Substitutions in an antibody Fv against a Lampropedia helix-hairpin-helix protein

The target is a helix-hairpin-helix DNA-binding motif class 1 domain-containing protein from Lampropedia, possibly one domain of it.

Target sequence: MLKKLSALLLLWASMTAALAVDANQASAQELTQIKGIGEATAERIIEEREKAAFADWEDFIERVKGVGEKKAKSLSDAGLTVGGQSLEGPATGN

Starting Fv, each chain numbered sequentially: VH: EVQLQQSGPELVKPGASVKISCKASGYDDDDASDNWVKQSPEKSLEWIGEMGLYFGRTTYNQNFKAKATLTVDQSSSTAYMQLKSLTSEDSAVYYCARLLVSNDEEKPYEVVVWGTGTTVTVSS VL: DIQMTQSPASLSASVGATVTITCRTSENIRNDLAWYQQRQGKSPQLLVYAASLLEDGVPSRFSGSGSGTQYSLKINSLQSEDVARYYCQHLYKKPRTFGGGTQLEIK

The predicted pose of the binder on its target:
């Protein structure tokens, strides 16, 4: 019983990890499952992280061409994380 | 099409401050930043800094951190740059410029729209 | 900071000539380079973005090329209206530095 529960939790965690796609860890295929990331953007993400891991969302926005602040918010809302973190919204909500 | 209208020329005394405005009009991309650029009388261009339009984050060229402050009034779609402790070396034309981020998956690019320019003259 | 070395500083050529302005960068900027034209008394205007893409409304006699640390703006069939100052700028990281500029004249 305990091993069955552990296996279910690991499956759930694996599905959660796959859905919570991290820019520093995810494969190209996993990245393209995020709405707004196509093959070209996924390739750019992987290319940039090979130079250095993304330190935070500001670093991601600066280095990944085609992704500005508003698109970054949209990608985060769709499940992208950077270093395990979702993008914080603006203080004013704008 | 975005247009950036800047405030008119300024003639000021050394030690004063000036606040330059940059008013955006026309349809705007949602993903943009406002940049500021100094053009010296010798025609060199220096990047002063930028403000992202969604979060309002600012980044300054280190050479201008003690000189310039960037702000925005979102209700009027107007960006501002304040220059303080003016000297004759600050006499220049100052531009705002909007950097627009394209959503093109294959060829993401940044296009730039320039403001009308503001001449600042610091009299001795 | 990325150093932007633009050459030549000044250039004089006849109408109909082909001219080339170069921009060398101190590090790879991955084609994140813009070319601007500034006519006397006017604001700069975008000619080329992403090193090689022509802005809408710019004549096809202008072209950009290059990669890595070396980029060029080429003007074929030079016209009298092309008298201006030209700048390159990288947009790869901050500060977003400019080349020193090239003054183009018609002889």
């Amino acid at each position: 019983m305990l091993k069955k529960l552990s296996a279910l939790l690991l499956l759930w965690a694996s599905m959660t990890a796959a859905l919570a796609v991290d820019a520093n860890q995810a494969s190209a295929q996993e990245l393209t499952q995020i709405k707004g990331i196509g093959e070209a953007t996924a390739e750019r993400i992987i290319e940039e992280r090979e130079k250095a891991a993304f330190a935070d969302w500001e670093d991601f926005i600066e280095r990944v061409k085609g992704v500005g602040e508003k698109k970054a918010k949209s990608l985060s809302d769709a499940g992208l994380t950077v270093g395990g973190q979702s993008l914080e919204g603006p203080a004013t909500g704008n | 099409e975005v247009q950036l209208q800047q405030s008119g020329p300024e003639l000021v005394k050394p030690g004063a401050s000036v606040k330059i405005s940059c008013k955006a009009s026309g349809y705007d991309d949602d993903d943009a930043s406002d940049n500021w650029v100094k053009q010296s009388p010798e025609k060199s261009l220096e990047w002063i800094g930028e403000m992202g339009l969604y979060f309002g984050r600012t980044t300054y060229n280190q050479n201008f951190k003690a000189k310039a402050t960037l702000t925005v009034d979102q209700s009027s779609s107007t960006a501002y740059m304040q220059l303080k402790s003016l000297t004759s070396e600050d006499s220049a034309v100052y531009y705002c410029a909007r950097l627009l981020v394209s959503n093109d998956e294959e060829k993401p690019y940044e296009v730039v729209v320039w403001g009308t320019g503001t001449t600042v003259t610091v009299s001795s | 900071d990325i150093q932007m070395t633009q050459s030549p500083a000044s250039l004089s050529a006849s109408v109909g000539a082909t001219v080339t302005i170069t921009c060398r960068t101190s590090e790879n900027i991955r084609n994140d380079l813009a070319w601007y034209q500034q006519r006397q008394g006017k604001s700069p205007q975008l000619l080329v973005y992403a090193a090689s893409l022509l802005e809408d409304g710019v004549p096809s006699r202008f072209s950009g090329s290059g990669s890595g640390t070396q980029y060029s703006l080429k003007i074929n069939s030079l016209q009298s209206e092309d008298v201006a100052r030209y700048y390159c700028q990288h947009l790869y990281k901050k500060p977003r530095t400019f080349g020193g500029g090239t003054q183009l004249e018609i002889k």

Nothing here is measured; all structures and outcomes are computed predictions.

1. The first variant is heavy Y54P + R57V. Y54 lies against target E69, K70, K73 and P90, while R57 forms a salt bridge with target E58. Predicted binding suffers greatly relative to the starting design, which remains the reference. No reliable pose emerges, though losing both a broad ring and a charge pair is a plausible cause.

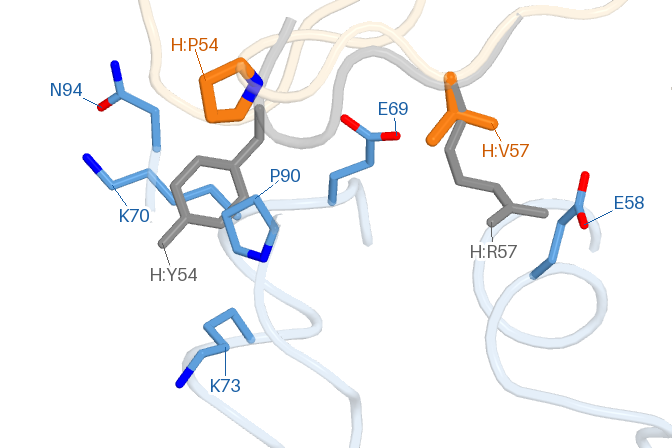
Heavy Y54P + R57V overlaid on the earlier pose near target E58, E69 and K70, with old side chains gray, new ones orange and target residues blue. Throughout, dashed lines are the polar contacts of just the one model drawn; the discussion ignores those that don't recur across predictions.

2. Heavy Y54N + P108V replaces the same tyrosine and a CDR-H3 proline resting on target R44. All told, the variant is predicted to bind much more weakly. Its placement is uncertain; asparagine may cover too little surface, or valine may loosen the loop.

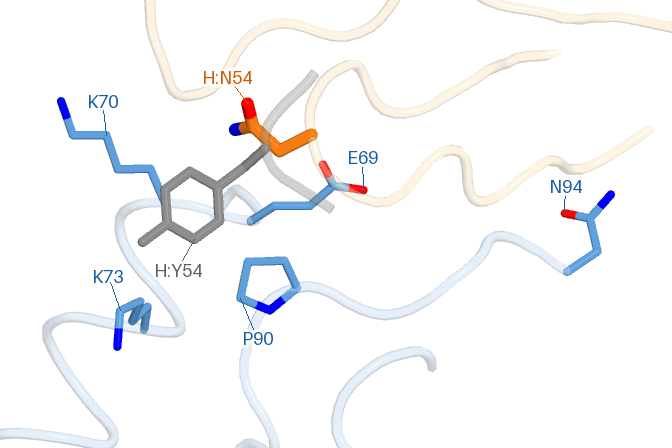
Heavy Y54N beside target E69, K70, K73 and P90.

3. In heavy F55L + V112P, the original phenylalanine contacts target E69, L87, G89 and P90, and the valine has no stable contact. The variant is predicted to outperform the reference and replaces it. Leucine keeps those contacts, so this patch apparently needs no aromatic ring. The backbone of heavy R57 gains a hydrogen bond to target E69. P112 makes no stable contact but might help by shaping CDR-H3.

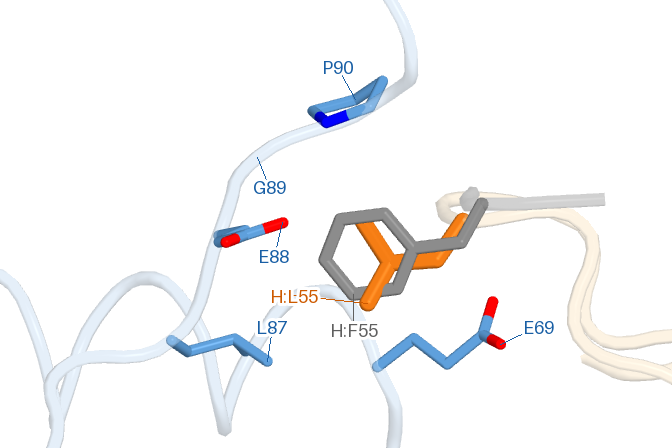
Heavy F55L among target E69, L87, G89 and P90.

4. Heavy R57N + light R30K alters two arginines, paired with target E58 and E47 respectively. Modelled binding improves, and both substitutions are carried forward. N57 gives up the salt bridge but touches E58 and adds a side-chain hydrogen bond to target E69, while light K30 preserves the E47 pairing. The new bond is a likely, though unisolated, source of the gain.

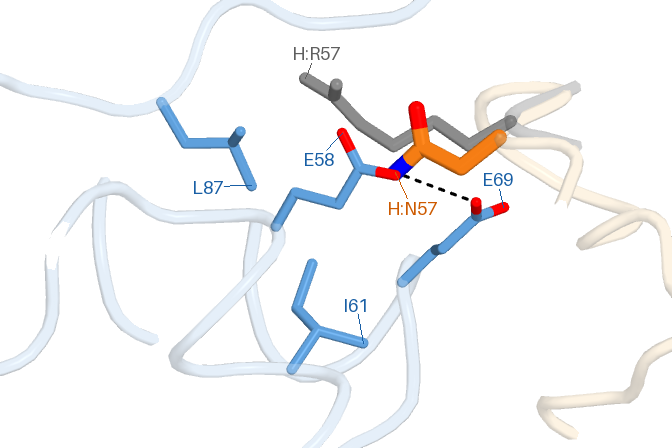
Heavy R57N near target E58, I61, E69 and L87.

5. Heavy L99I + V101I is combined with light D32Y + K93R. Heavy V101 touches target G66 and light D32 pairs with target K65; the other two lack steady contacts. Overall, the variant is predicted to bind more strongly and becomes the reference. Heavy I101 stays on G66, light Y32 lies against K65, and light R93 reaches target E48 with a salt bridge while resting on R63. This wider footprint may outweigh the proximity of R93 to the positive target residues K51 and K65.

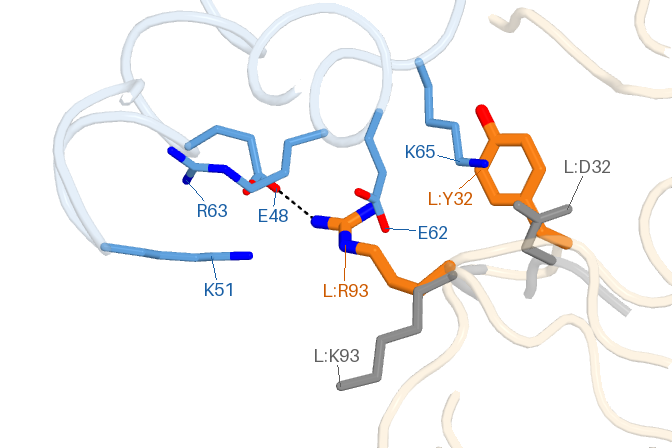
Light K93R + D32Y with target E48, K51, E62, R63 and K65.

6. Heavy L55F + P108V exchanges the leucine on the target's L87–P90 loop and the proline now touching target R44, K65 and G66. Against the target, the variant is predicted to perform far worse than the reference. F55 retains leucine's contacts and adds target K73, but V108 loses R44, as does the backbone of heavy E105. A displaced CDR-H3 may therefore be responsible, although phenylalanine could share the blame.

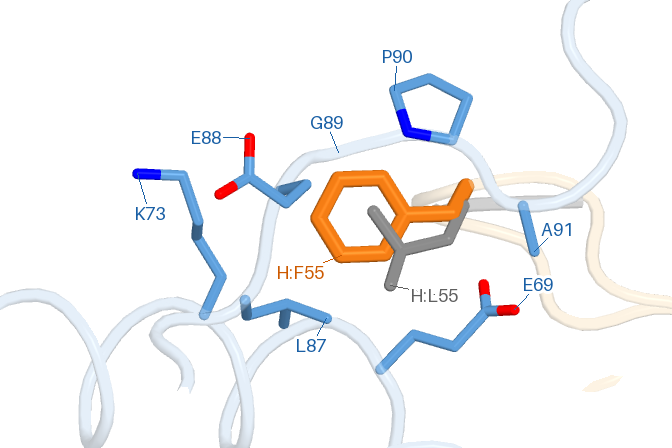
Heavy L55F near target E69, K73 and L87–A91.

7. Heavy D31Q + light Y32E changes an aspartate hydrogen-bonded to the target backbone from G68 to K71, and the tyrosine on target K65. Computed binding falls sharply. Q31 bonds only to the backbone of target G66 and G68. Light E32 pairs with K65, but light R93 loses target E48. The aspartate sits at the start of a helix, where exposed amides suit a negative charge, and neutral glutamine probably cannot match it.

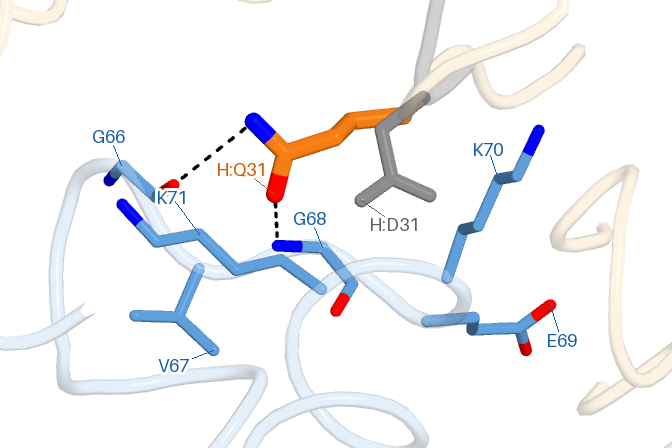
Heavy D31Q beside target G66–K71.

8. Heavy Y54W + L55S replaces the CDR-H2 neighbors covering target E69, K70, K73 and the L87–P90 loop. All told, predicted binding is much weaker. W54 touches only K70, S55 only hydrogen-bonds to E69, and heavy G56 and N57 lose their bonds to E69. A bulkier ring beside a small polar residue seems to unseat CDR-H2.

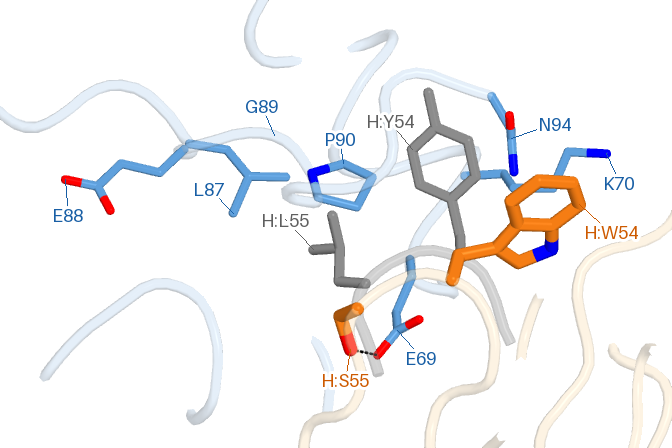
Heavy Y54W + L55S with target E69, K70 and L87–P90.

9. Heavy L55Q + light Y32N puts amides in place of the side chains resting on target L87–P90 and K65. The variant is predicted to perform far below the reference. No dependable pose is available, but lost nonpolar contact at either site is a reasonable explanation.

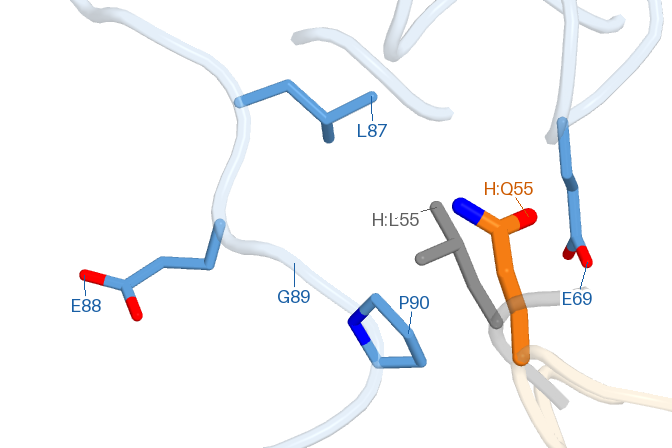
Heavy L55Q superimposed on the earlier pose near target E69 and L87–P90.

10. Light Y32D + S52K restores the original aspartate in place of the tyrosine on target K65 and changes a serine with no steady contact. Modelled binding suffers. D32 recovers its salt bridge, K52 finds no partner, and heavy D31 loses its bond to target G68. Covering the lysine may be worth more than pairing with its charge, though S52K confounds the comparison.

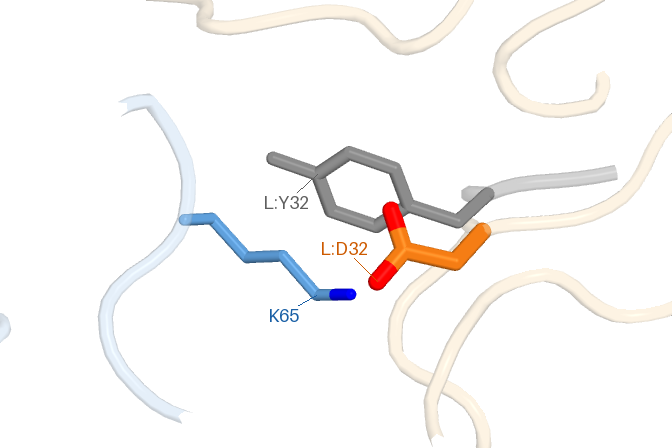
Light Y32D beside target K65.

11. Heavy E105D + light E55A shortens a glutamate bonded to the backbone of target G38, A40 and T41 and to the T41 side chain, and removes another with no stable contact. The variant is expected to bind more strongly and becomes the reference. D105 keeps the same bonds at this second helix start, while heavy N103 gains contact with target K71. The shorter acid may draw CDR-H3 closer, although a contribution from light A55 cannot be excluded.

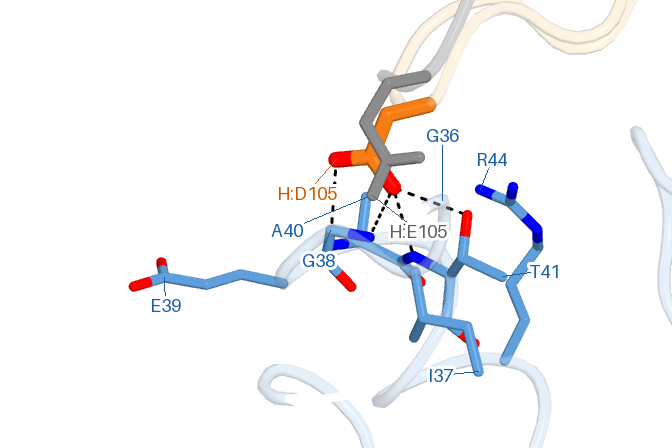
Heavy E105D with target G36–T41 and R44.

12. Heavy P108M + light R93G replaces the proline on target R44 and K65 and the arginine contacting target E48, E62 and R63. Against the target, predicted performance is far worse. M108 keeps the proline's contacts and adds target G66, whereas G93 only grazes K65 and light K94 loses its backbone bond to E62. The missing arginine is the more visible cause, but proline's rigidity may also matter.

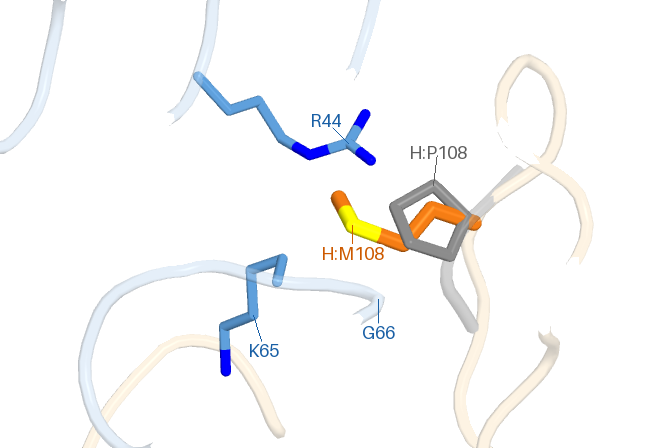
Heavy P108M near target R44, K65 and G66.

13. Heavy N57S + N103D accompanies light L91F + Y92S. On the target, N57 contacts E58 and E69, N103 bonds to G66 and K71, both light residues bond to K65 through their backbones, and Y92 also bonds to K51. Predicted binding declines. D103 forms a salt bridge with K71 but loses its earlier hydrogen bonds, S57 loses E58, S92 loses K51, and light R93 parts from E48. One new charge pair apparently cannot repay these scattered losses.

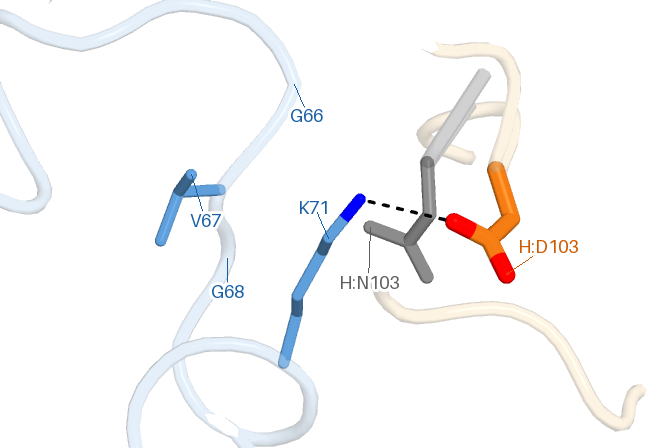
Heavy N103D beside target G66–G68 and K71.

14. Heavy D104Y + D105F replaces one aspartate that grazes target R44 and another bonded at target G38–T41. All told, the variant is predicted to bind more weakly. Neither ring holds a contact, and heavy N103 leaves target K71. Heavy E106 moves onto target G38 and A40, perhaps compensating in part, but phenylalanine cannot supply the carboxylate's hydrogen bonds.

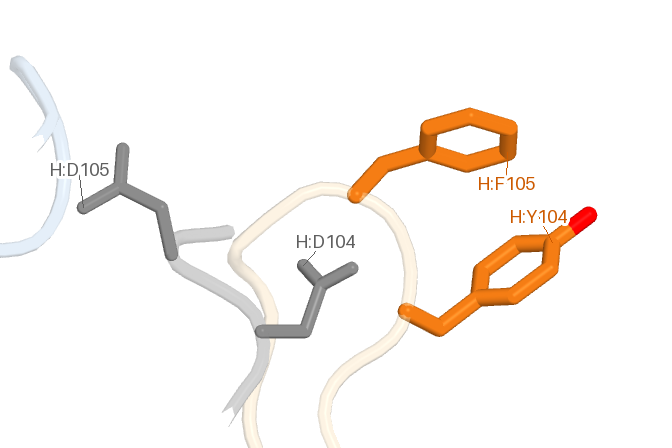
Heavy D104Y + D105F, with the old binder overlaid on the new pose and no target residue near enough to draw.

15. Heavy Y54V + light R93Y changes the tyrosine spanning target E69, K70, K73 and P90 and the arginine paired with target E48. The variant is predicted to fall far short of the reference. V54 no longer reaches K73 or P90, while Y93 hydrogen-bonds to target E48 and K51 but abandons E62 and R63. Reduced coverage at both sites, along with the lost salt bridge, probably accounts for this.

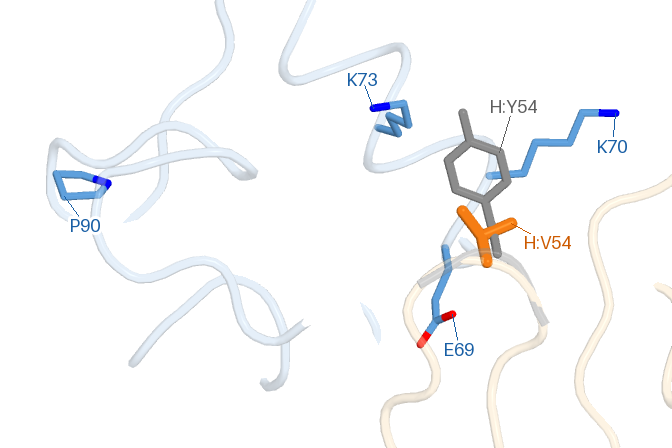
Heavy Y54V with target E69, K70, K73 and P90.

16. Heavy Y54D + P108L replaces that tyrosine and the proline on target R44 and K65. Computed binding suffers greatly. Without a trustworthy pose the cause is uncertain, but aspartate would lose the ring's surface and bring a negative charge near target E69.

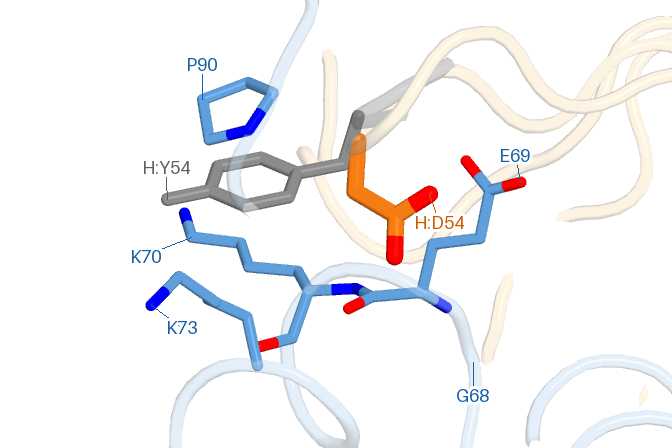
Heavy Y54D laid onto the earlier pose near target G68–K70, K73 and P90.

The best design is variant 11, predicted to bind far better than the start, with a confidently modelled interface. It carries heavy F55L + R57N + L99I + V101I + E105D + V112P and light R30K + D32Y + E55A + K93R.

Final sequence: VH: EVQLQQSGPELVKPGASVKISCKASGYDDDDASDNWVKQSPEKSLEWIGEMGLYLGNTTYNQNFKAKATLTVDQSSSTAYMQLKSLTSEDSAVYYCARILISNDDEKPYEVPVWGTGTTVTVSS VL: DIQMTQSPASLSASVGATVTITCRTSENIKNYLAWYQQRQGKSPQLLVYAASLLADGVPSRFSGSGSGTQYSLKINSLQSEDVARYYCQHLYRKPRTFGGGTQLEIK

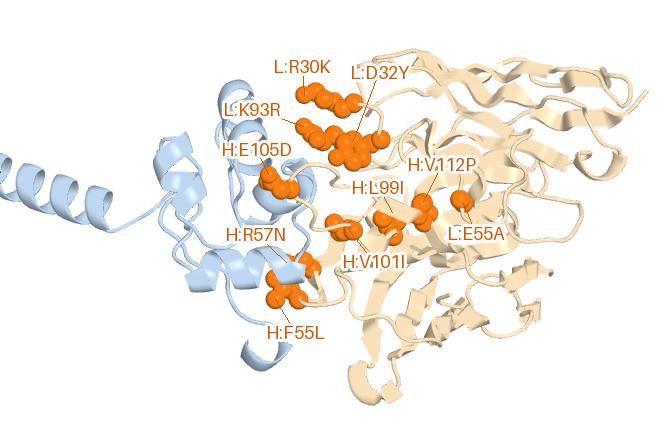
The final complex, with the target pale blue, the binder pale orange and side chains that differ from the start as orange spheres.

The predictions favor short acids at the target's two helix starts: heavy D31 at G68–K71 and heavy D105 at G38–T41. Around target E69 and L87–P90, they favor tyrosine at heavy 54, leucine at 55 and a hydrogen-bonding asparagine at 57. Target K65 is best served by heavy P108 and light Y32 lying against it, with heavy E110 supplying the countercharge, while light K30 and R93 pair with target E47 and E48.

The predictions disfavor neutral replacements for the two aspartates, polar residues at heavy 55 or light 32, and loss of the arginine at light 93. Every variant replacing heavy Y54 or P108 is predicted to be far worse, and an added salt bridge does not reliably offset lost packing or hydrogen bonds. Since no substitution is tested alone, each of these preferences is inferred from combinations.